# Fitting an antibody to the RGS3 PDZ domain

How do you grip a protein surface where greasy side chains lie among charged and polar ones? This site on the PDZ domain of mouse Regulator of G-protein signaling 3 (RGS3) mixes tryptophan, leucines and valines with arginines, glutamines and exposed backbone. A binder has to cover the nonpolar parts without leaving polar groups buried and unpaired.

Our binder is an antibody Fv. Every structure and every effect on binding described here is predicted by computation, not measured.

Target sequence: QITIRRGKDGFGFTICCDSPVRVQAVDSGGPAERAGLQQLDTVLQLNERPVEHWKCVELAHEIRSCPSEIILLVWRVV

Starting Fv: VH: QVQLVQSGAEVKKPGSSVKVSCKASGGTSKVYLISWVRQAPGQGLEYLGYIFINFGMTNYNEKFKGRVTITADKSTSTAYMELSSLRSEDTAVYYCARGDSENSGPKKTKFVWGQGTMVTVSS VL: DVVMTQSPLSLPVTLGQPASISCRSSQSLLLNNGNNVLNWFQQRPGQSPRRLIYKASNRDSGVPDRFSGSGSGTDFTLKISRVEAEDVGVYYCMQAFISIPTFGQGTKLEIK

Binder residues carry VH or VL, and unprefixed residues are the target's. Numbering runs sequentially along each chain. Each mutant is compared with the parent sequence, the best design so far, and its mutations are dropped unless stated otherwise.

## Mutant 1

Q: What does VH Phe55Asn + VH Asn59Leu + VH Glu102Arg do? VH Phe55 covers Leu44, Gln45 and Leu73, VH Asn59 touches Pro20 and hydrogen-bonds to the Ser19 backbone, and VH Glu102 meets Arg76.

A: Predicted affinity falls, and no reliable bound structure emerges. Losing a ring, losing a hydrogen-bonding amide or reversing a charge could each be responsible.

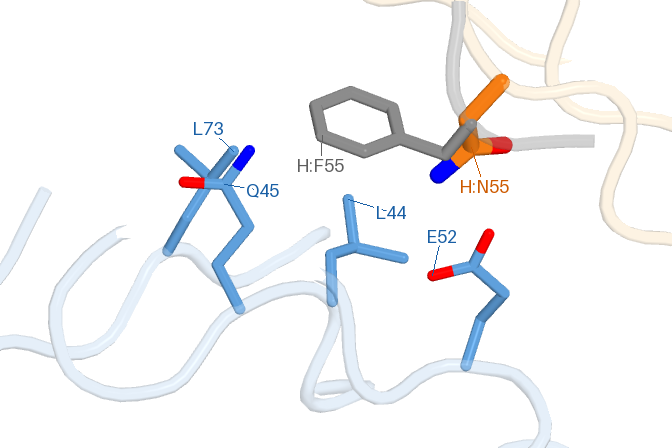
VH Phe55Asn near Leu44, Gln45 and Leu73, with the old side chain gray, the new one orange and target residues blue. Only one of the repeated predictions is pictured each time, with dashes for its possible hydrogen bonds; the discussion ignores those that don't recur across predictions.

## Mutant 2

Q: VH Ser101 rests against Trp75, while VL Ile98 grazes Arg22. What follows from VH Ser101Gly + VL Ile98Gln?

A: This is a far better predicted binder and becomes the parent sequence. Neither new residue makes much contact, but VH Glu102 now reaches Val78, and VH Asn103 meets Arg76 and hydrogen-bonds to its backbone. CDR-H3 may settle differently, though neither mutation can be credited alone.

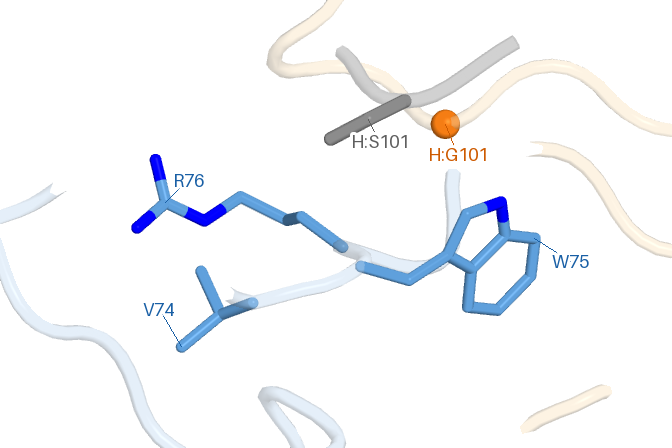
VH Ser101Gly beside Val74, Trp75 and Arg76.

## Mutant 3

Q: How does VH Asn59Ser + VL Val37Trp + VL Ala96Trp fare? VH Asn59 engages Ser19 and Pro20, VL Val37 contacts Val77, and VL Ala96 just brushes it.

A: It underperforms badly in silico. Between them, the tryptophans reach Leu40, Trp75, Val77 and Val78. VH Ser59 keeps the Ser19 bond but loses Pro20, and VH Asn103 loses its Arg76 bond. The added bulk may displace CDR-H3.

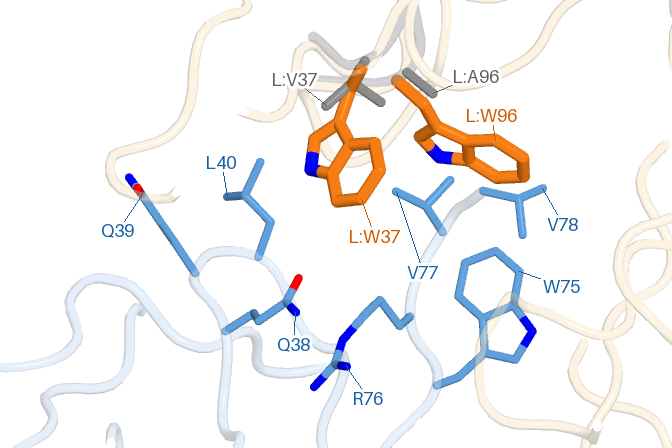
VL Val37Trp + VL Ala96Trp amid Leu40, Trp75, Val77 and Val78.

## Mutant 4

Q: VH Glu102 lies against Arg76 and Val78, pairing backbone to backbone with Arg76. What about VH Glu102Arg alone?

A: Predicted affinity falls sharply, and the complex cannot be modelled with confidence. A positive charge beside Arg76 plausibly turns attraction into repulsion.

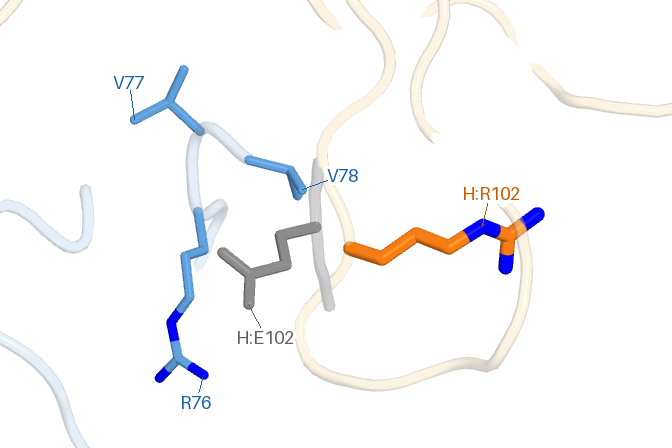
VH Glu102Arg near Arg76, Val77 and Val78.

## Mutant 5

Q: What comes of VH Gly101Ser + VH Asn103Ala + VL Tyr54Met? VH Gly101 skims the target, VH Asn103 bonds to the Val74 and Arg76 backbones, and the framework residue VL Tyr54 touches Val78.

A: The trio outperforms the parent sequence in silico and is carried forward. VH Ala103 makes no lasting contact, but the restored VH Ser101 meets Trp75 and bonds to the Arg76 backbone, perhaps taking over the asparagine's job. VL Met54 keeps the Val78 contact, joined by VL Val37 and VL Lys55.

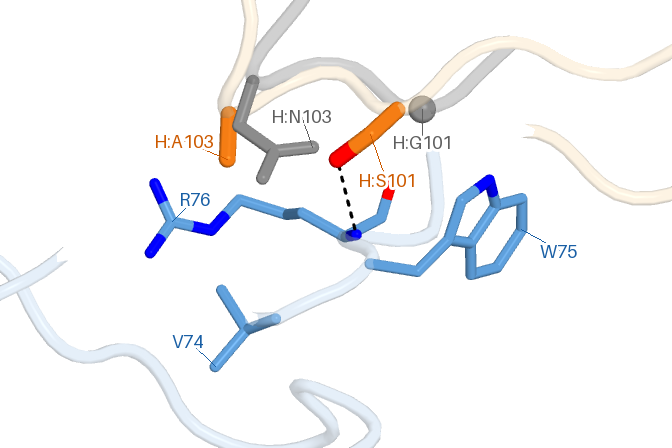
VH Gly101Ser + VH Asn103Ala alongside Val74, Trp75 and Arg76.

## Mutant 6

Q: VH Ser101 and VH Glu102 both hydrogen-bond to the Arg76 backbone. What does VH Ser101Phe + VH Glu102Val do?

A: It is computed to be strongly unfavorable. VH Phe101 spreads over Trp75, Arg76 and Val78, but VH Val102 disengages and both bonds vanish. Nonpolar contact seems a poor substitute here.

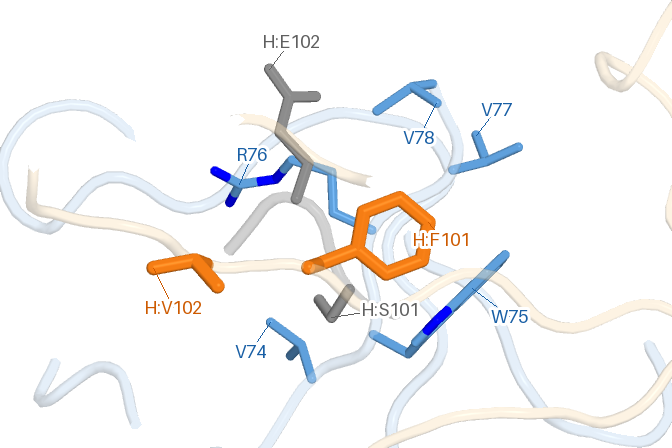
VH Ser101Phe + VH Glu102Val by Trp75, Arg76 and Val78.

## Mutant 7

Q: In CDR-H2, VH Ile53 has no stable target contact, while VH Met57 spans Pro20, Leu44 and Glu52. How does VH Ile53Phe + VH Met57Ile compare?

A: It is a poorer predicted binder. VH Phe53 stays off the target and VH Ile57 keeps the same partners, so the contacts offer no explanation.

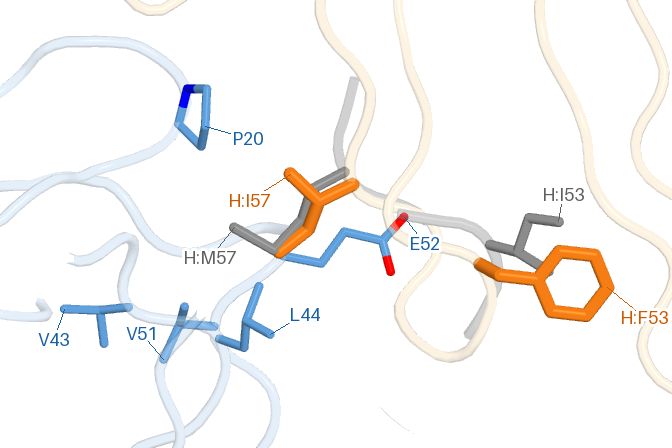
VH Ile53Phe + VH Met57Ile, shown with Pro20, Leu44 and Glu52.

## Mutant 8

Q: VL Met54 sits against Val78. What happens with VL Met54Trp?

A: The mutation is predicted to weaken binding. The tryptophan still touches Val78, but VL Val37 no longer does, suggesting that the large ring disturbs neighboring packing.

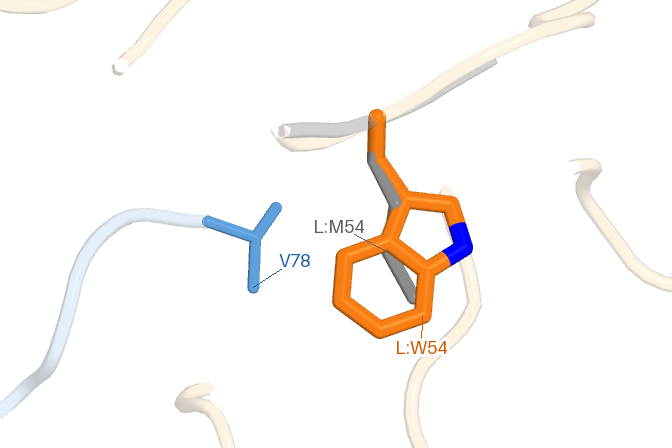
VL Met54Trp next to Val78.

## Mutant 9

Q: What about VH Gly56Arg + VL Leu31Asn + VL Ala96Leu? VL Leu31 leans on Gln39 and Leu40, while VH Gly56 and VL Ala96 only graze Glu52 and Val77, respectively.

A: Predicted affinity falls steeply. VL Leu96 gains contact with Val77 and VH Arg56 stays peripheral, but VL Asn31 nearly lets go, and VL Asn33 loses its hydrogen bond to Gln38. Uncovering Leu40 may be part of the cost.

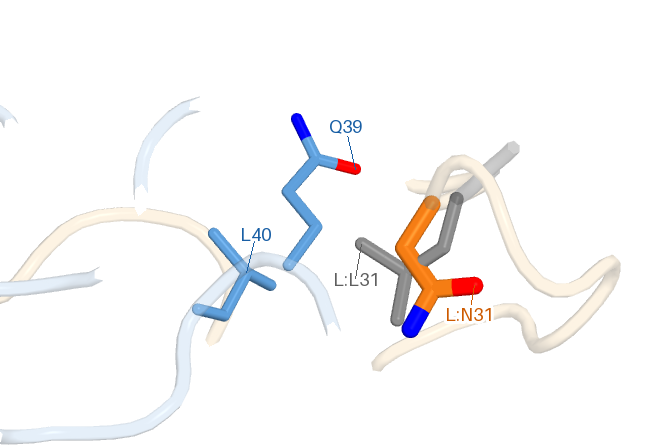
VL Leu31Asn beside Gln39 and Leu40.

## Mutant 10

Q: VH Thr58 hardly reaches Ser19 and Pro20. What does VH Thr58Gln change?

A: Predicted binding is about the same, so the parent sequence stays. Glutamine makes equally little contact, consistent with a position at the interface's edge.

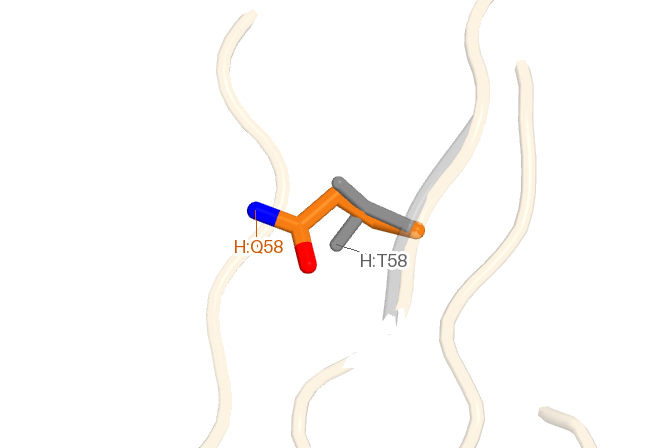
VH Thr58Gln, with no target residue close enough to draw.

## Mutant 11

Q: VH Phe52 covers Thr42, Leu44 and Trp75, VH Gly56 skims Glu52, and VL Asn39 skims Val78. How does VH Phe52Met + VH Gly56Glu + VL Asn39Asp fare?

A: It is a far poorer predicted binder, with no dependable bound structure. The missing ring is a likely contributor, though the two new negative charges may also matter.

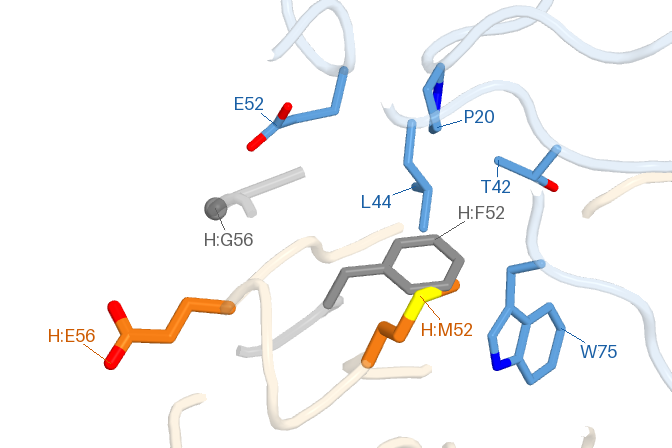
VH Phe52Met + VH Gly56Glu with Thr42, Leu44, Glu52 and Trp75.

## Mutant 12

Q: What follows from VH Met57Ile + VL Asn32Asp? VH Met57 contacts Pro20, Leu44 and Glu52, and the VL Asn32 backbone bonds to Gln39.

A: The pair underperforms in silico. All those contacts survive, leaving the cause unclear.

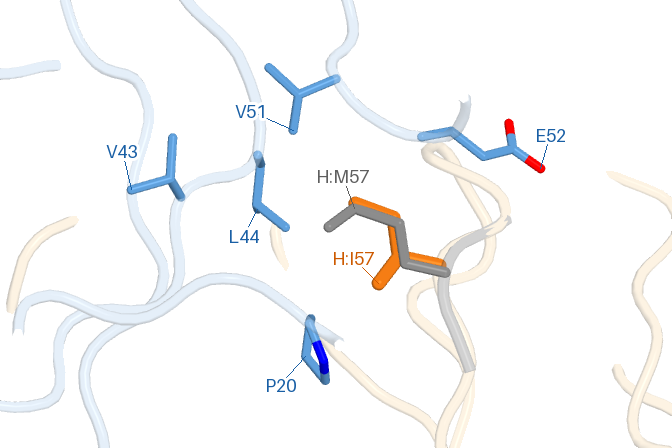
VH Met57Ile among Pro20, Leu44 and Glu52.

## Mutant 13

Q: VH Phe55 lies over Leu44, Gln45 and Leu73, VH Gly56 brushes Glu52, and VL Asn32 bonds to Gln39. What does VH Phe55Trp + VH Gly56Glu + VL Asn32Leu do?

A: It is computed to be unfavorable, although VH Trp55 adds a hydrogen bond to Gln45 and VL Leu32 adds packing against Gln39. VH Glu56 finds no steady partner. Glu52 may repel it, or the loop may prefer glycine's flexibility.

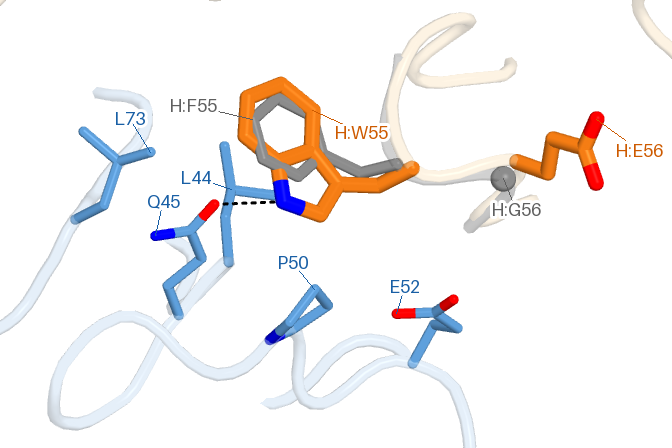
VH Phe55Trp + VH Gly56Glu near Leu44, Gln45, Glu52 and Leu73.

## Mutant 14

Q: VH Phe52 bridges Thr42, Leu44 and Trp75. How does VH Phe52Leu compare?

A: It is predicted to weaken binding greatly, and the Fv cannot be placed reliably. Leucine is also hydrophobic, so the ring's size and flat face probably matter.

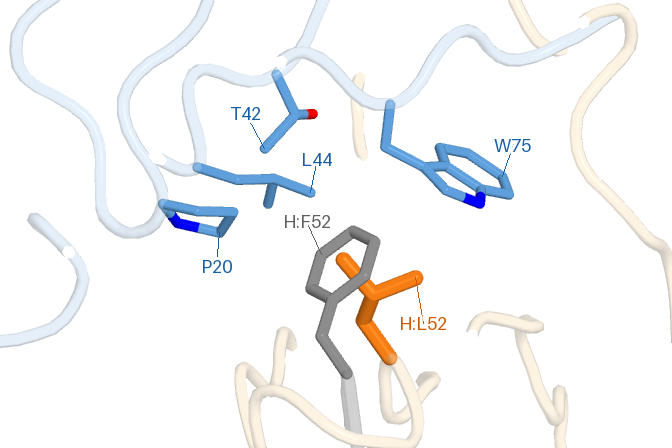
VH Phe52Leu with Pro20, Thr42, Leu44 and Trp75.

## Mutant 15

Q: VH Tyr50 rests on Pro20. What comes of VH Tyr50His?

A: Predicted affinity falls. VH His50 and VH Asn59 both lose Pro20, although VH Phe52 picks it up and VH Met57 reaches Val51. The smaller, more polar ring likely covers proline less well.

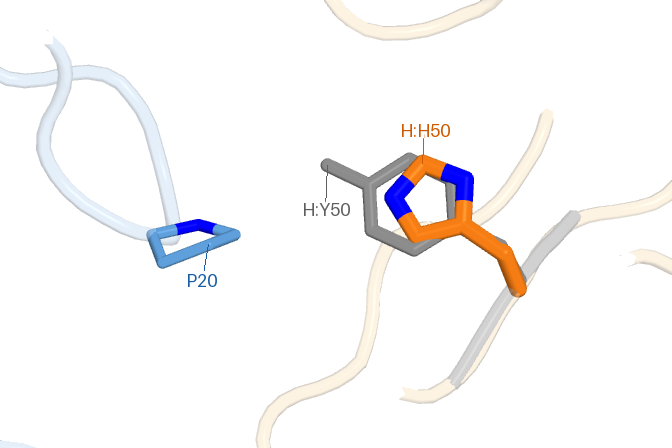
VH Tyr50His beside Pro20.

## Mutant 16

Q: What about VH Tyr50Leu + VL Ser99Asp, where the tyrosine contacts Pro20 and the serine lightly touches Arg22?

A: This mutant underperforms by a wide margin in silico and gives no trustworthy complex. Losing the ring over Pro20 may hurt, as may an acid near the target's Asp18.

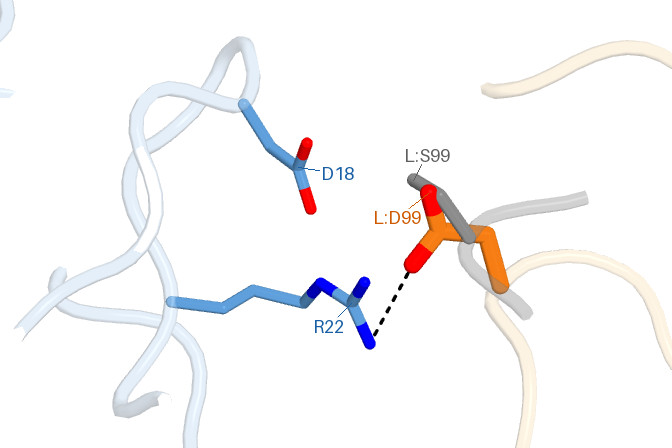
VL Ser99Asp with Asp18 and Arg22.

## Mutant 17

Q: How does VH Met57Ile + VL Asn36Thr + VL Ala96Val fare? VH Met57 meets Pro20, Leu44 and Glu52, VL Asn36 has no steady partner, and VL Ala96 grazes Val77.

A: It is a poorer predicted binder. VL Val96 takes over Val77 from VL Val37, VL Thr36 skims Val78, and new hydrogen bonds link VL Lys55 to Val78 and VL Ser99 to Arg22. VH Ile57 keeps its partners, yet mutants 7 and 12 share it, hinting that flexible methionine fits better than branched isoleucine.

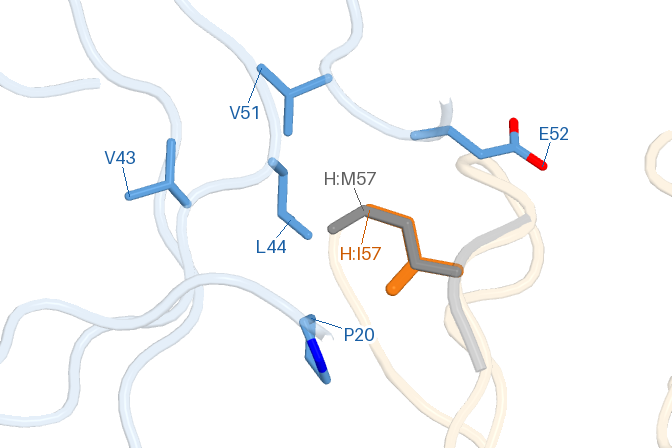
VH Met57Ile near Pro20, Leu44, Val51 and Glu52.

## Mutant 18

Q: VH Thr109, in CDR-H3, only brushes Val78. What does VH Thr109Pro do?

A: Predicted affinity rises, and the mutation is kept. Proline settles against Val78, while VL Val37 loses that contact. Its ring may supply nonpolar surface and stiffen the loop.

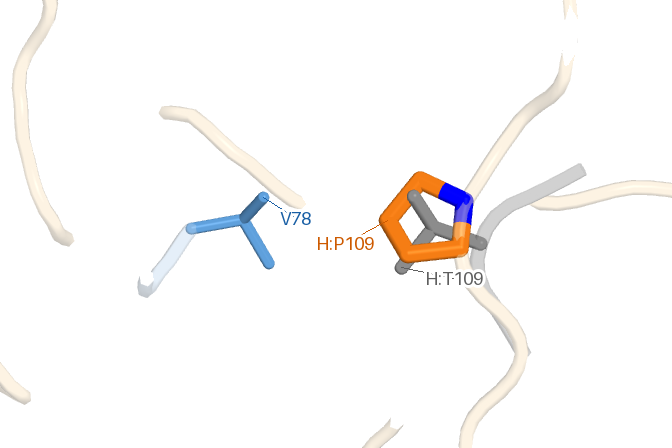
VH Thr109Pro next to Val78.

## What this target wants

Mutant 18 is the best design, a far better predicted binder than the start, with a confidently modelled interface. It carries VH Asn103Ala + VH Thr109Pro + VL Tyr54Met + VL Ile98Gln, with VH position 101 back at serine.

Final Fv: VH: QVQLVQSGAEVKKPGSSVKVSCKASGGTSKVYLISWVRQAPGQGLEYLGYIFINFGMTNYNEKFKGRVTITADKSTSTAYMELSSLRSEDTAVYYCARGDSEASGPKKPKFVWGQGTMVTVSS VL: DVVMTQSPLSLPVTLGQPASISCRSSQSLLLNNGNNVLNWFQQRPGQSPRRLIMKASNRDSGVPDRFSGSGSGTDFTLKISRVEAEDVGVYYCMQAFQSIPTFGQGTKLEIK

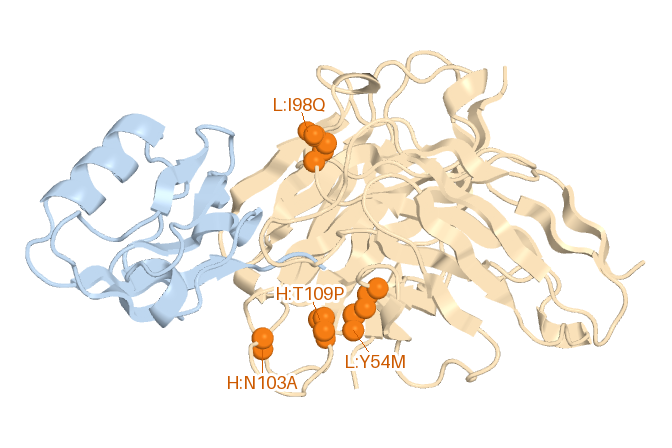
The final complex, with the target pale blue, the binder pale orange and side chains that differ from the start as orange spheres.

The predictions favor aromatic CDR-H2 residues, most clearly VH Phe52 over Thr42, Leu44 and Trp75, and VH Tyr50 on Pro20. Combined mutations give less direct support to VH Phe55 and VH Met57 around Leu44, and to nonpolar VL Leu31 on Leu40.

At Arg76 they favor polar partners, with VH Ser101 and acidic VH Glu102 hydrogen-bonding to its backbone. Around Val78 they prefer moderately sized nonpolar residues such as VH Pro109 and VL Met54.

They argue against replacing the VH Tyr50 and VH Phe52 rings with smaller groups, putting a positive charge beside Arg76, or crowding Val77 and Val78 with tryptophans. Extra contacts alone do not make a better predicted binder, especially when they displace existing ones.